# Replacements in a minibinder against a GGDEF domain-containing protein

The starting design is an 82-residue minibinder that lays two helices and the edge of a sheet against a GGDEF domain-containing protein from unclassified Chloroflexota.

Target: MSDSTRARRFSLPDLADERVDEAISTFLTGPEQRRGRPGPLASPPPGGNPFAALETRIAWQEAFRRETARGVRYRRPSAVMIIAGEPTVDSPEAARWLGRVAAPIAHVVQRGIRETDLVTRTGDARFQVLLPETTGREATHIATRVIADCEVWLRAVQAPVRLRVASSGTTAHTTLEVALERALDAIETGPAA

Starting binder: MSEYEKRSKIESAILKIAFKLFEYYLNSGILDAMDDFIHGEITPEEFKERLSKATGKDVIIEVYDDFIELYINGKKVFRVEI

Co-folded model of the target and the binder:
Amino acid sequence: MSDSTRARRFSLPDLADERVDEAISTFLTGPEQRRGRPGPLASPPPGGNPFAALETRIAWQEAFRRETARGVRYRRPSAVMIIAGEPTVDSPEAARWLGRVAAPIAHVVQRGIRETDLVTRTGDARFQVLLPETTGREATHIATRVIADCEVWLRAVQAPVRLRVASSGTTAHTTLEVALERALDAIETGPAA
Amino acid sequence: MSEYEKRSKIESAILKIAFKLFEYYLNSGILDAMDDFIHGEITPEEFKERLSKATGKDVIIEVYDDFIELYINGKKVFRVEI
Repeated sequence: MSDSTRARRFSLPDLADERVDEAISTFLTGPEQRRGRPGPLASPPPGGNPFAALETRIAWQEAFRRETARGVRYRRPSAVMIIAGEPTVDSPEAARWLGRVAAPIAHVVQRGIRETDLVTRTGDARFQVLLPETTGREATHIATRVIADCEVWLRAVQAPVRLRVASSGTTAHTTLEVALERALDAIETGPAA
Repeated sequence: MSEYEKRSKIESAILKIAFKLFEYYLNSGILDAMDDFIHGEITPEEFKERLSKATGKDVIIEVYDDFIELYINGKKVFRVEI
């Protein structure tokens, strides 16, 4: 119990990255599991595509065009939000985490937005969200809450990833297209390399 | 190490195990269970039940003073020291 050498010998990151993966994979692909199945997994993943609930880029773009036209015609507010993950350290390990956390982040984002909001994936851990009937101020509130939920999740699994967020809404003088350009510009102005 | 730091590391290890199960099964029920556990909405026993339901296996995570053991369908999958 008081052996500090044992504590130092075995860390949680080592547990998560190699030994857990190997043990679970070995158990799931053992001889008993291989005999009775057509694929490589004895119990094939029932979910398949973890991004299936997201809009395709094309469907999102069509919805965006329709919302832009509605805003002009009916003077209704709308907004966009962009979420982008980046590694917290410059290492190949941290870079691999971007792909690994994309599905969890998408899950948290979808639970944190309304059923009428539309999200698409534009890259590893990168998402664009269309927020109909939403002011820029409301979009900022939504973005703050969603990012906080995502960061709690990332911290809980000790992922070396942080999130950047930018949101922008229409005004009497700016269209949804301009709002998107502003959000894209804001998210692109990350720290100098 | 403080009691808070040790408990946080144990919870993180349990969540890392659940995340690996998600990566293998790709079942959103695992992510739902992780969300509820992270936010303190369910107990560890409820978490195990949720993982078992989502995977179709009897998933048991036992936490001891110095190590964690994972069992699936009654078979010990691994034992790791904290």

The binder's first helix reaches from the target's L12 and D21 across to R100 and Q158. Its second helix covers the target's H107, R111 and W153, while its third strand runs past the target's F10, I24 and F27.

All structures and binding changes here are computed, not measured. Each variant is built on and compared with the incumbent, the best design so far.

## V80N

What does V80N, in the binder's third strand, do?

Computed binding holds level, and the starting design stays. Valine touches the target's F10 and L15, whereas polar asparagine finds no lasting partner. Those hydrophobic contacts appear dispensable here.

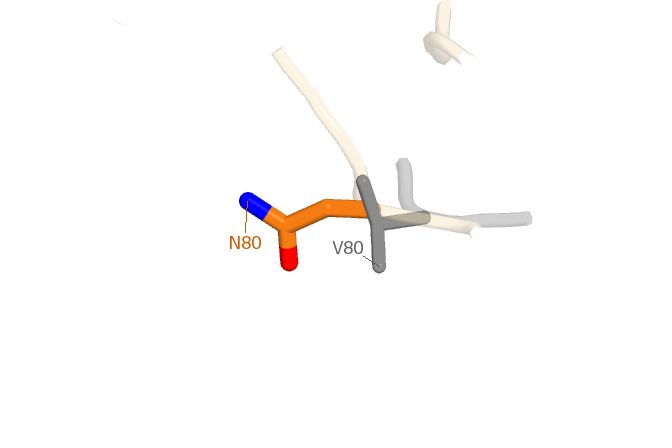
V80N, with no target residue near enough to draw and the old binder overlaid on the new pose; close-ups show old side chains in gray, new ones in orange and target residues in blue. Dashes in these pictures mark polar contacts in a single prediction; a bond that most other predictions lack is treated as absent in the text.

## K9F + E81W

How does the binder fare with K9F in its first helix and E81W in its third strand?

Predicted binding is essentially unchanged, so neither is kept. K9 only grazes the target's L12. As the binder shifts, phenylalanine reaches the target's F10, but tryptophan loses the contact E81 had with that same residue.

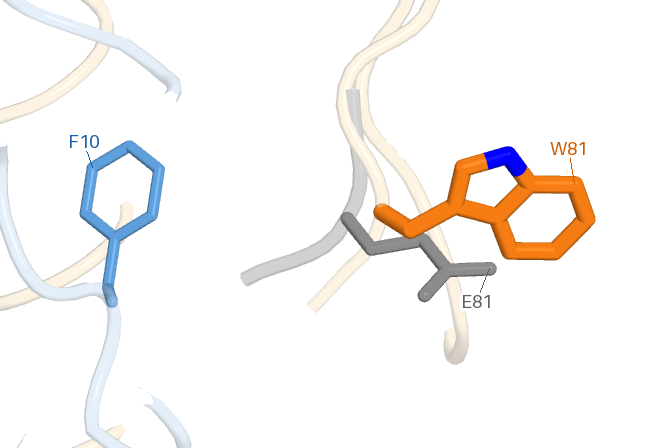
E81W beside the target's F10.

## E23D + Y25W

What follows from E23D and Y25W, both in the first helix?

The predicted loss is large, and the pair is dropped. The shorter aspartate keeps the salt bridge to the target's R100. Tryptophan gives up tyrosine's contact with the target's L28 and merely brushes P45 as the binder moves. The larger ring may fit poorly, though either replacement could be responsible.

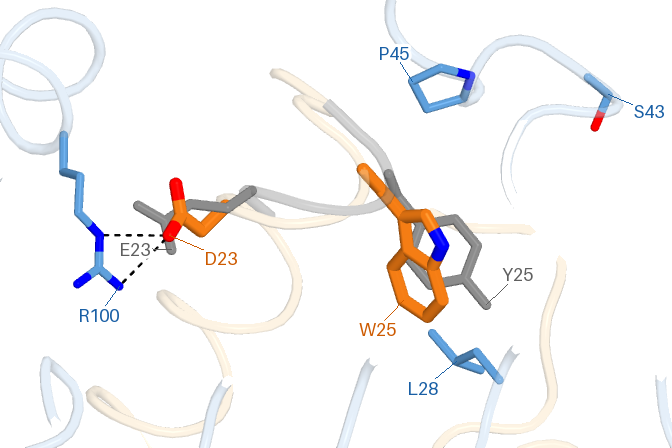
Y25W and E23D with the target's L28, S43, P45 and R100.

## I38A

What is the effect of I38A in the second helix?

Computed binding goes down, so isoleucine stays. It rests against the target's V152, W153 and A156, while alanine scarcely reaches V152. The binder's H39 gains a hydrogen bond to the target's D149, but this apparently cannot make up for uncovering a hydrophobic patch.

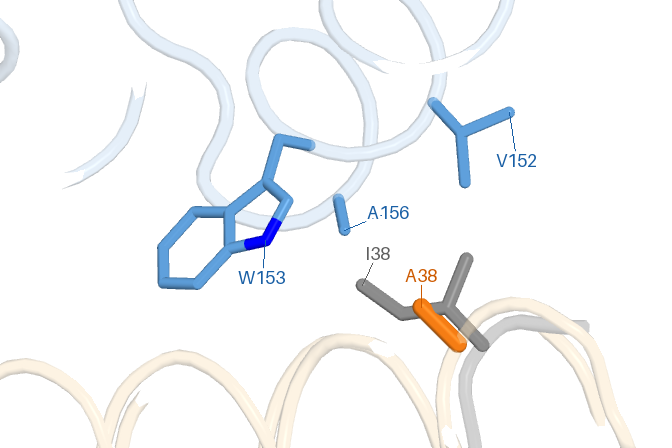
I38A with the target's V152, W153 and A156.

## K16R + H39Y

What happens with K16R in the first helix and H39Y in the second?

The pair is predicted to strengthen binding and becomes the incumbent. Arginine retains lysine's contact with the target's V157 and hydrogen bond to Q158, but loses the bond to the L12 backbone. Tyrosine hydrogen-bonds to the target's D149, which histidine only skims. Its longer reach is a plausible cause, although neither replacement is tested alone.

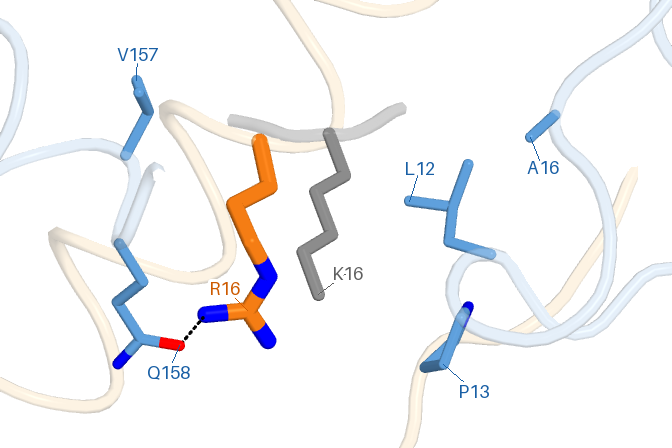
K16R among the target's L12, A16, V157 and Q158.

## L31Y + D35E

What comes of L31Y and D35E in the second helix?

Computed binding falls steeply, and both are discarded. In the incumbent, L31 sits against the target's P104 and H107, and D35 forms a hydrogen bond to H107 and a salt bridge to R111. The variant cannot be placed reliably, so its contacts are unknown. Larger side chains might crowd this surface.

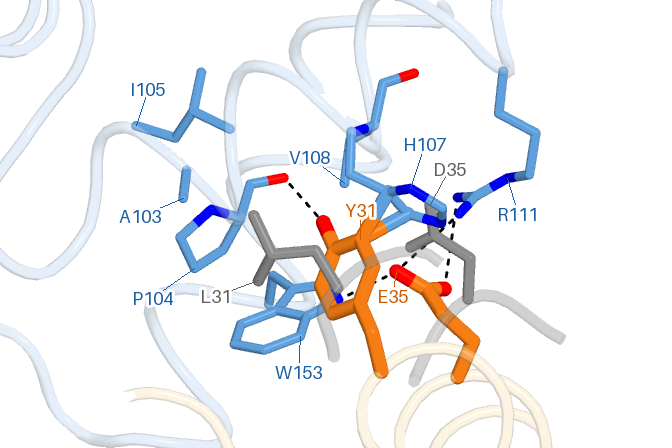
L31Y and D35E near the target's P104, H107, R111 and W153.

## F19L + V77E

How does F19L in the first helix combine with V77E in the third strand?

There is no clear predicted change, and the incumbent stands. Leucine keeps phenylalanine's contacts with the target's W97 and W153 but loses R100 and P104. Glutamate abandons valine's contacts with the target's I24 and F27. The binder docks differently, so this does not establish that the original pose tolerates these losses.

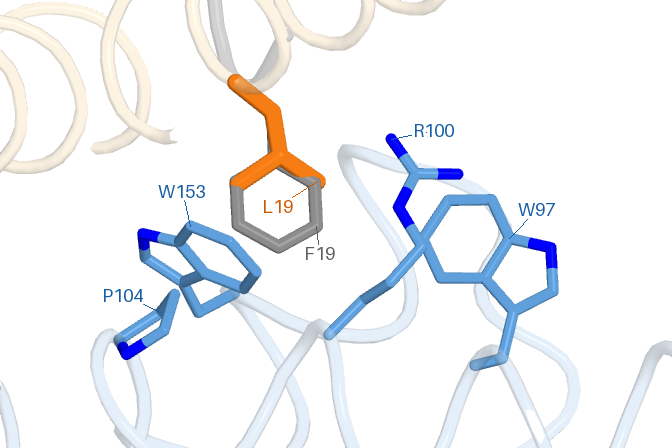
F19L with the target's W97, R100, P104 and W153, the old binder overlaid on the new pose.

## S12N

What does S12N do in the first helix?

The predicted effect is negative, and serine remains. Its hydroxyl hydrogen-bonds to the backbone of the target's A156, which asparagine only grazes. The binder shifts, and its I38 also loses contact with A156. A short polar side chain seems to suit this close approach.

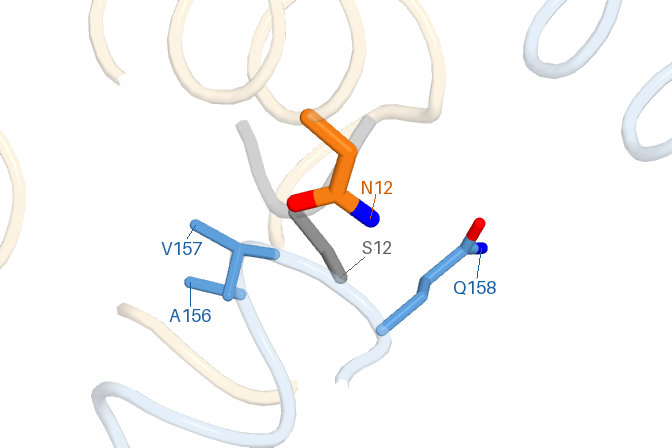
S12N beside the target's A156, V157 and Q158.

## L31M + K76M

What about L31M in the second helix with K76M in the third strand?

This variant is predicted to weaken binding and is set aside. M31 keeps leucine's contacts with the target's P104 and H107 and adds W153, while position 76 stays marginal to the target's F27. However, the binder moves, and its D32 and D36 lose their bonds to the target's H107 and R111, respectively. These polar losses may outweigh the added packing.

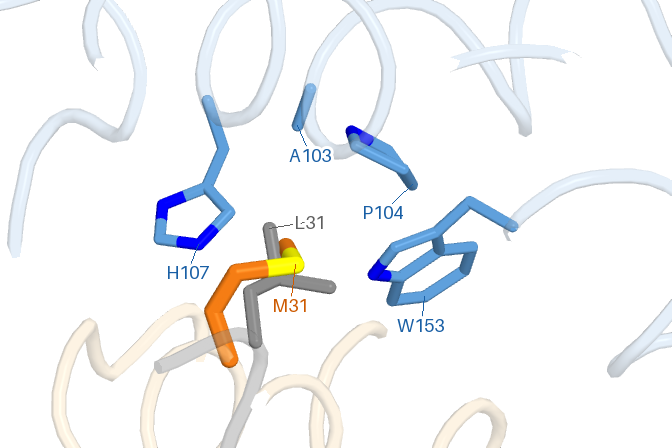
L31M with the target's A103, P104, H107 and W153.

## E11K

What results from reversing a charge in the first helix with E11K?

Computed binding goes up, making this the incumbent. Neither glutamate nor lysine touches the target consistently, so direct contacts do not explain the result. The binder repositions, bringing its F22 against the target's P104 and its V77 against the target's A23, which suggests an indirect effect.

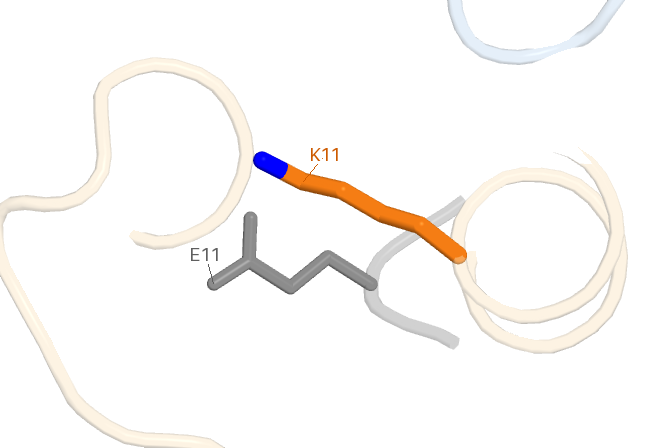
E11K, with no target residue near enough to draw.

## Y25I + M34L

How do Y25I in the first helix and M34L in the second work out?

They bring a large predicted loss and are not retained. Tyrosine, now resting on the target's P45, gives way to an isoleucine with no regular partner. Leucine touches the target's W153 as methionine does. The binder moves and loses its S12 hydrogen bond to the target's A156, but the damage cannot be assigned to one replacement.

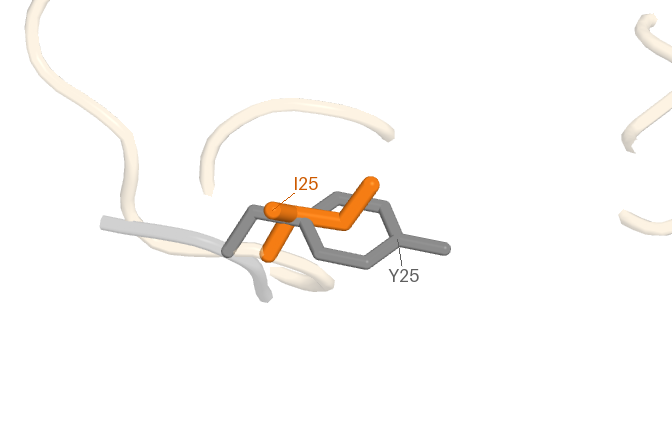
Y25I, with the old binder overlaid on the new pose and no target residue near enough to draw.

## M34W

What does M34W alone do in the second helix?

Computed binding drops sharply, so methionine stays. Tryptophan extends the contact from the target's W153 to A156 and V157. Yet the binder shifts: its F19 leaves the target's W153, its F22 leaves P104, and its D32 no longer bonds to H107. The rigid ring probably gains its own contacts at its neighbours' expense.

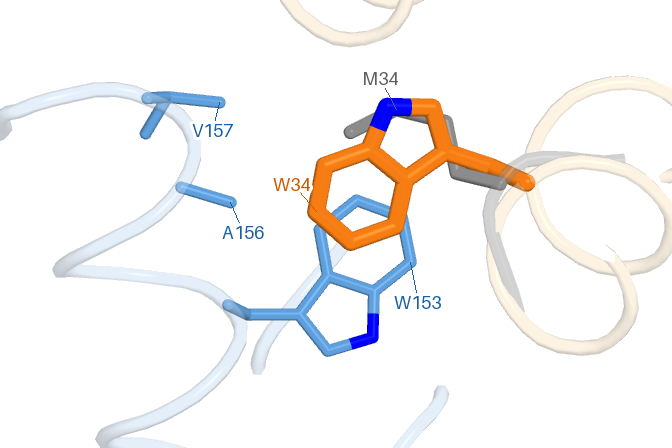
M34W against the target's W153, A156 and V157.

## K57M + E81N

What is the effect of K57M in a loop plus E81N in the third strand?

Predicted binding stays about the same, and neither carries forward. Methionine exchanges lysine's contact with the target's A42 for glancing ones with L28 and L41. Where E81 only brushes the target's L12, N81 forms backbone-to-backbone hydrogen bonds with F10 and L12. This strand pairing brings no evident net benefit.

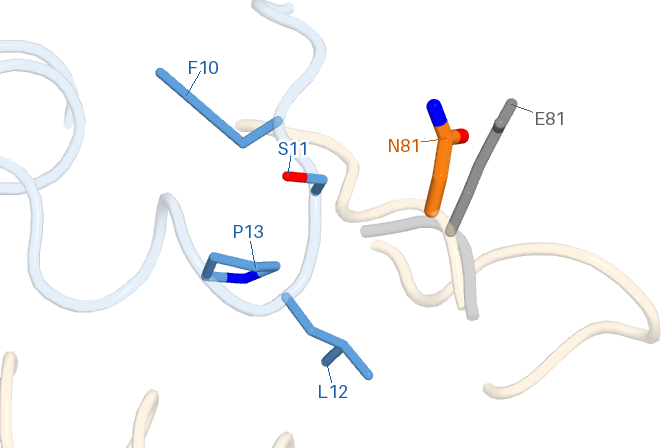
E81N alongside the target's F10, S11, L12 and P13.

## A54P + K75R

What follows from A54P in the third helix and K75R in the third strand?

The predicted effect is strongly negative, and the incumbent holds. Position 54 has no lasting target contact either way, but proline can distort a helix. Arginine loses lysine's contact with the target's F27, and the shifted binder's V77 leaves the target's A23 and I24. Either replacement could have unsettled this edge.

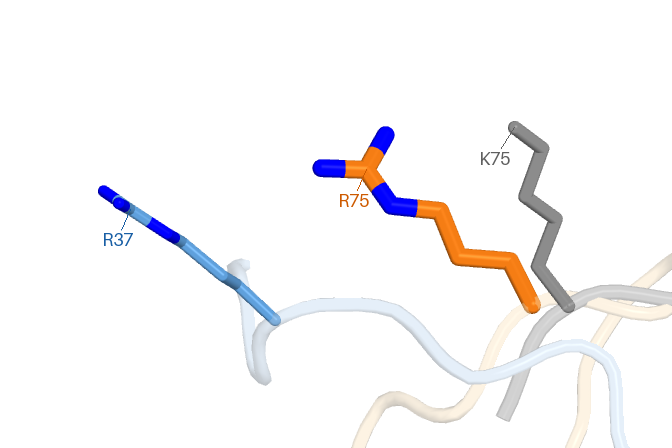
K75R near the target's R37, with the old binder overlaid on the new pose.

## T55V + E81K

How does the binder respond to T55V in the third helix and E81K in the third strand?

Computed binding is much as before, so both are left behind. Valine loses threonine's faint contact with the target's P44, and lysine skims the target's L12 just as glutamate does. Although the binder shifts, both positions appear peripheral.

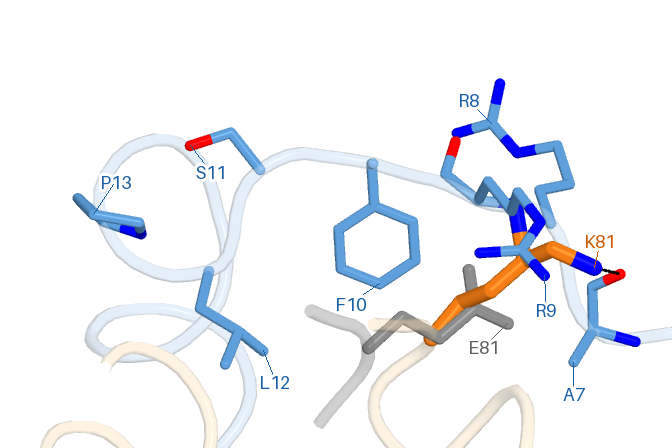
E81K near the target's stretch from A7 to P13.

## R16I + P44L

What happens with R16I in the first helix and P44L in the third?

The result is a predicted gain, and both join the incumbent. Isoleucine forgoes arginine's hydrogen bond to the target's Q158 but nestles among L15, A16, V157 and Q158. The binder's I17 and L21 also reach the target's L15 and L28, respectively. This largely nonpolar site plausibly suits isoleucine. Position 44 makes no consistent target contact before or after, though removing proline could help its helix.

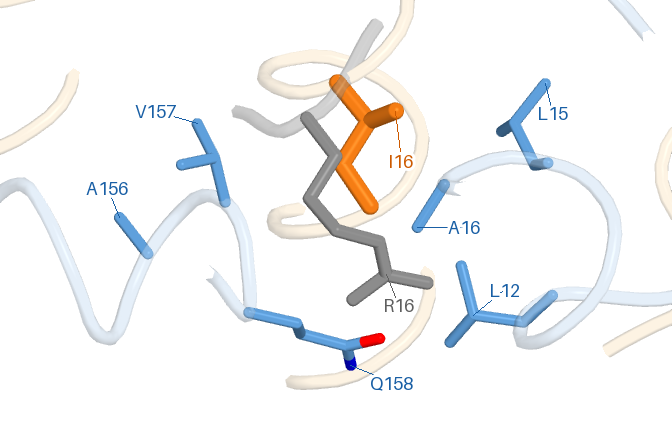
R16I among the target's L12, L15, A16, A156, V157 and Q158.

## What this target wants from a binder

The best design carries E11K + K16I + H39Y + P44L relative to the start. Its predicted binding is far stronger, and its interface is modelled with confidence.

Final binder: MSEYEKRSKIKSAILIIAFKLFEYYLNSGILDAMDDFIYGEITLEEFKERLSKATGKDVIIEVYDDFIELYINGKKVFRVEI

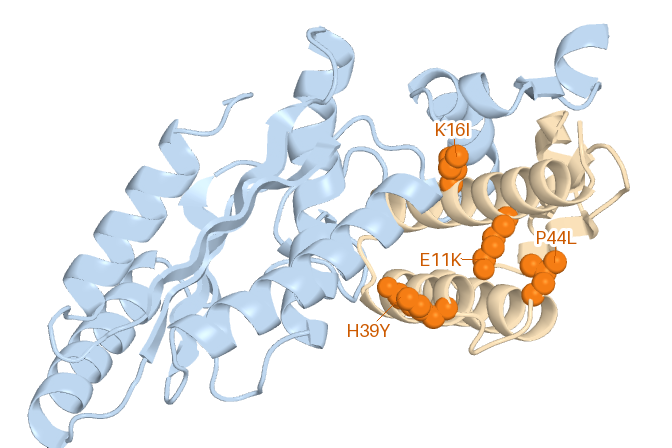
The final complex, with the target pale blue, the binder pale orange and side chains that differ from the start as orange spheres.

The predictions favor well-fitted hydrophobic side chains around the target's W153, A156 and V157: the binder's I38, a flexible M34 and, on evidence from a paired replacement, I16. The binder's F19, F22 and L31 continue this surface around the target's P104, while Y25 meets the target's L28.

Among polar contacts, the predictions favor a small hydroxyl at binder position 12 for the backbone of the target's A156. The best design also pairs its E23 with the target's R100, D32 with H107, D35 and D36 with R111, and Y39 with D149, though none is tested in isolation. Lysine is preferred to glutamate at binder position 11 despite making no steady contact, while positions 80 and 81 appear tolerant.

The predictions argue against shrinking the binder's I38 to alanine, lengthening S12 to asparagine or enlarging M34 to tryptophan. Replacing the binder's Y25 or L31, or introducing A54P or K75R, also calls for caution, although those predicted losses all come from pairs. A new contact is no assurance of a predicted gain, especially when the binder shifts and gives up others.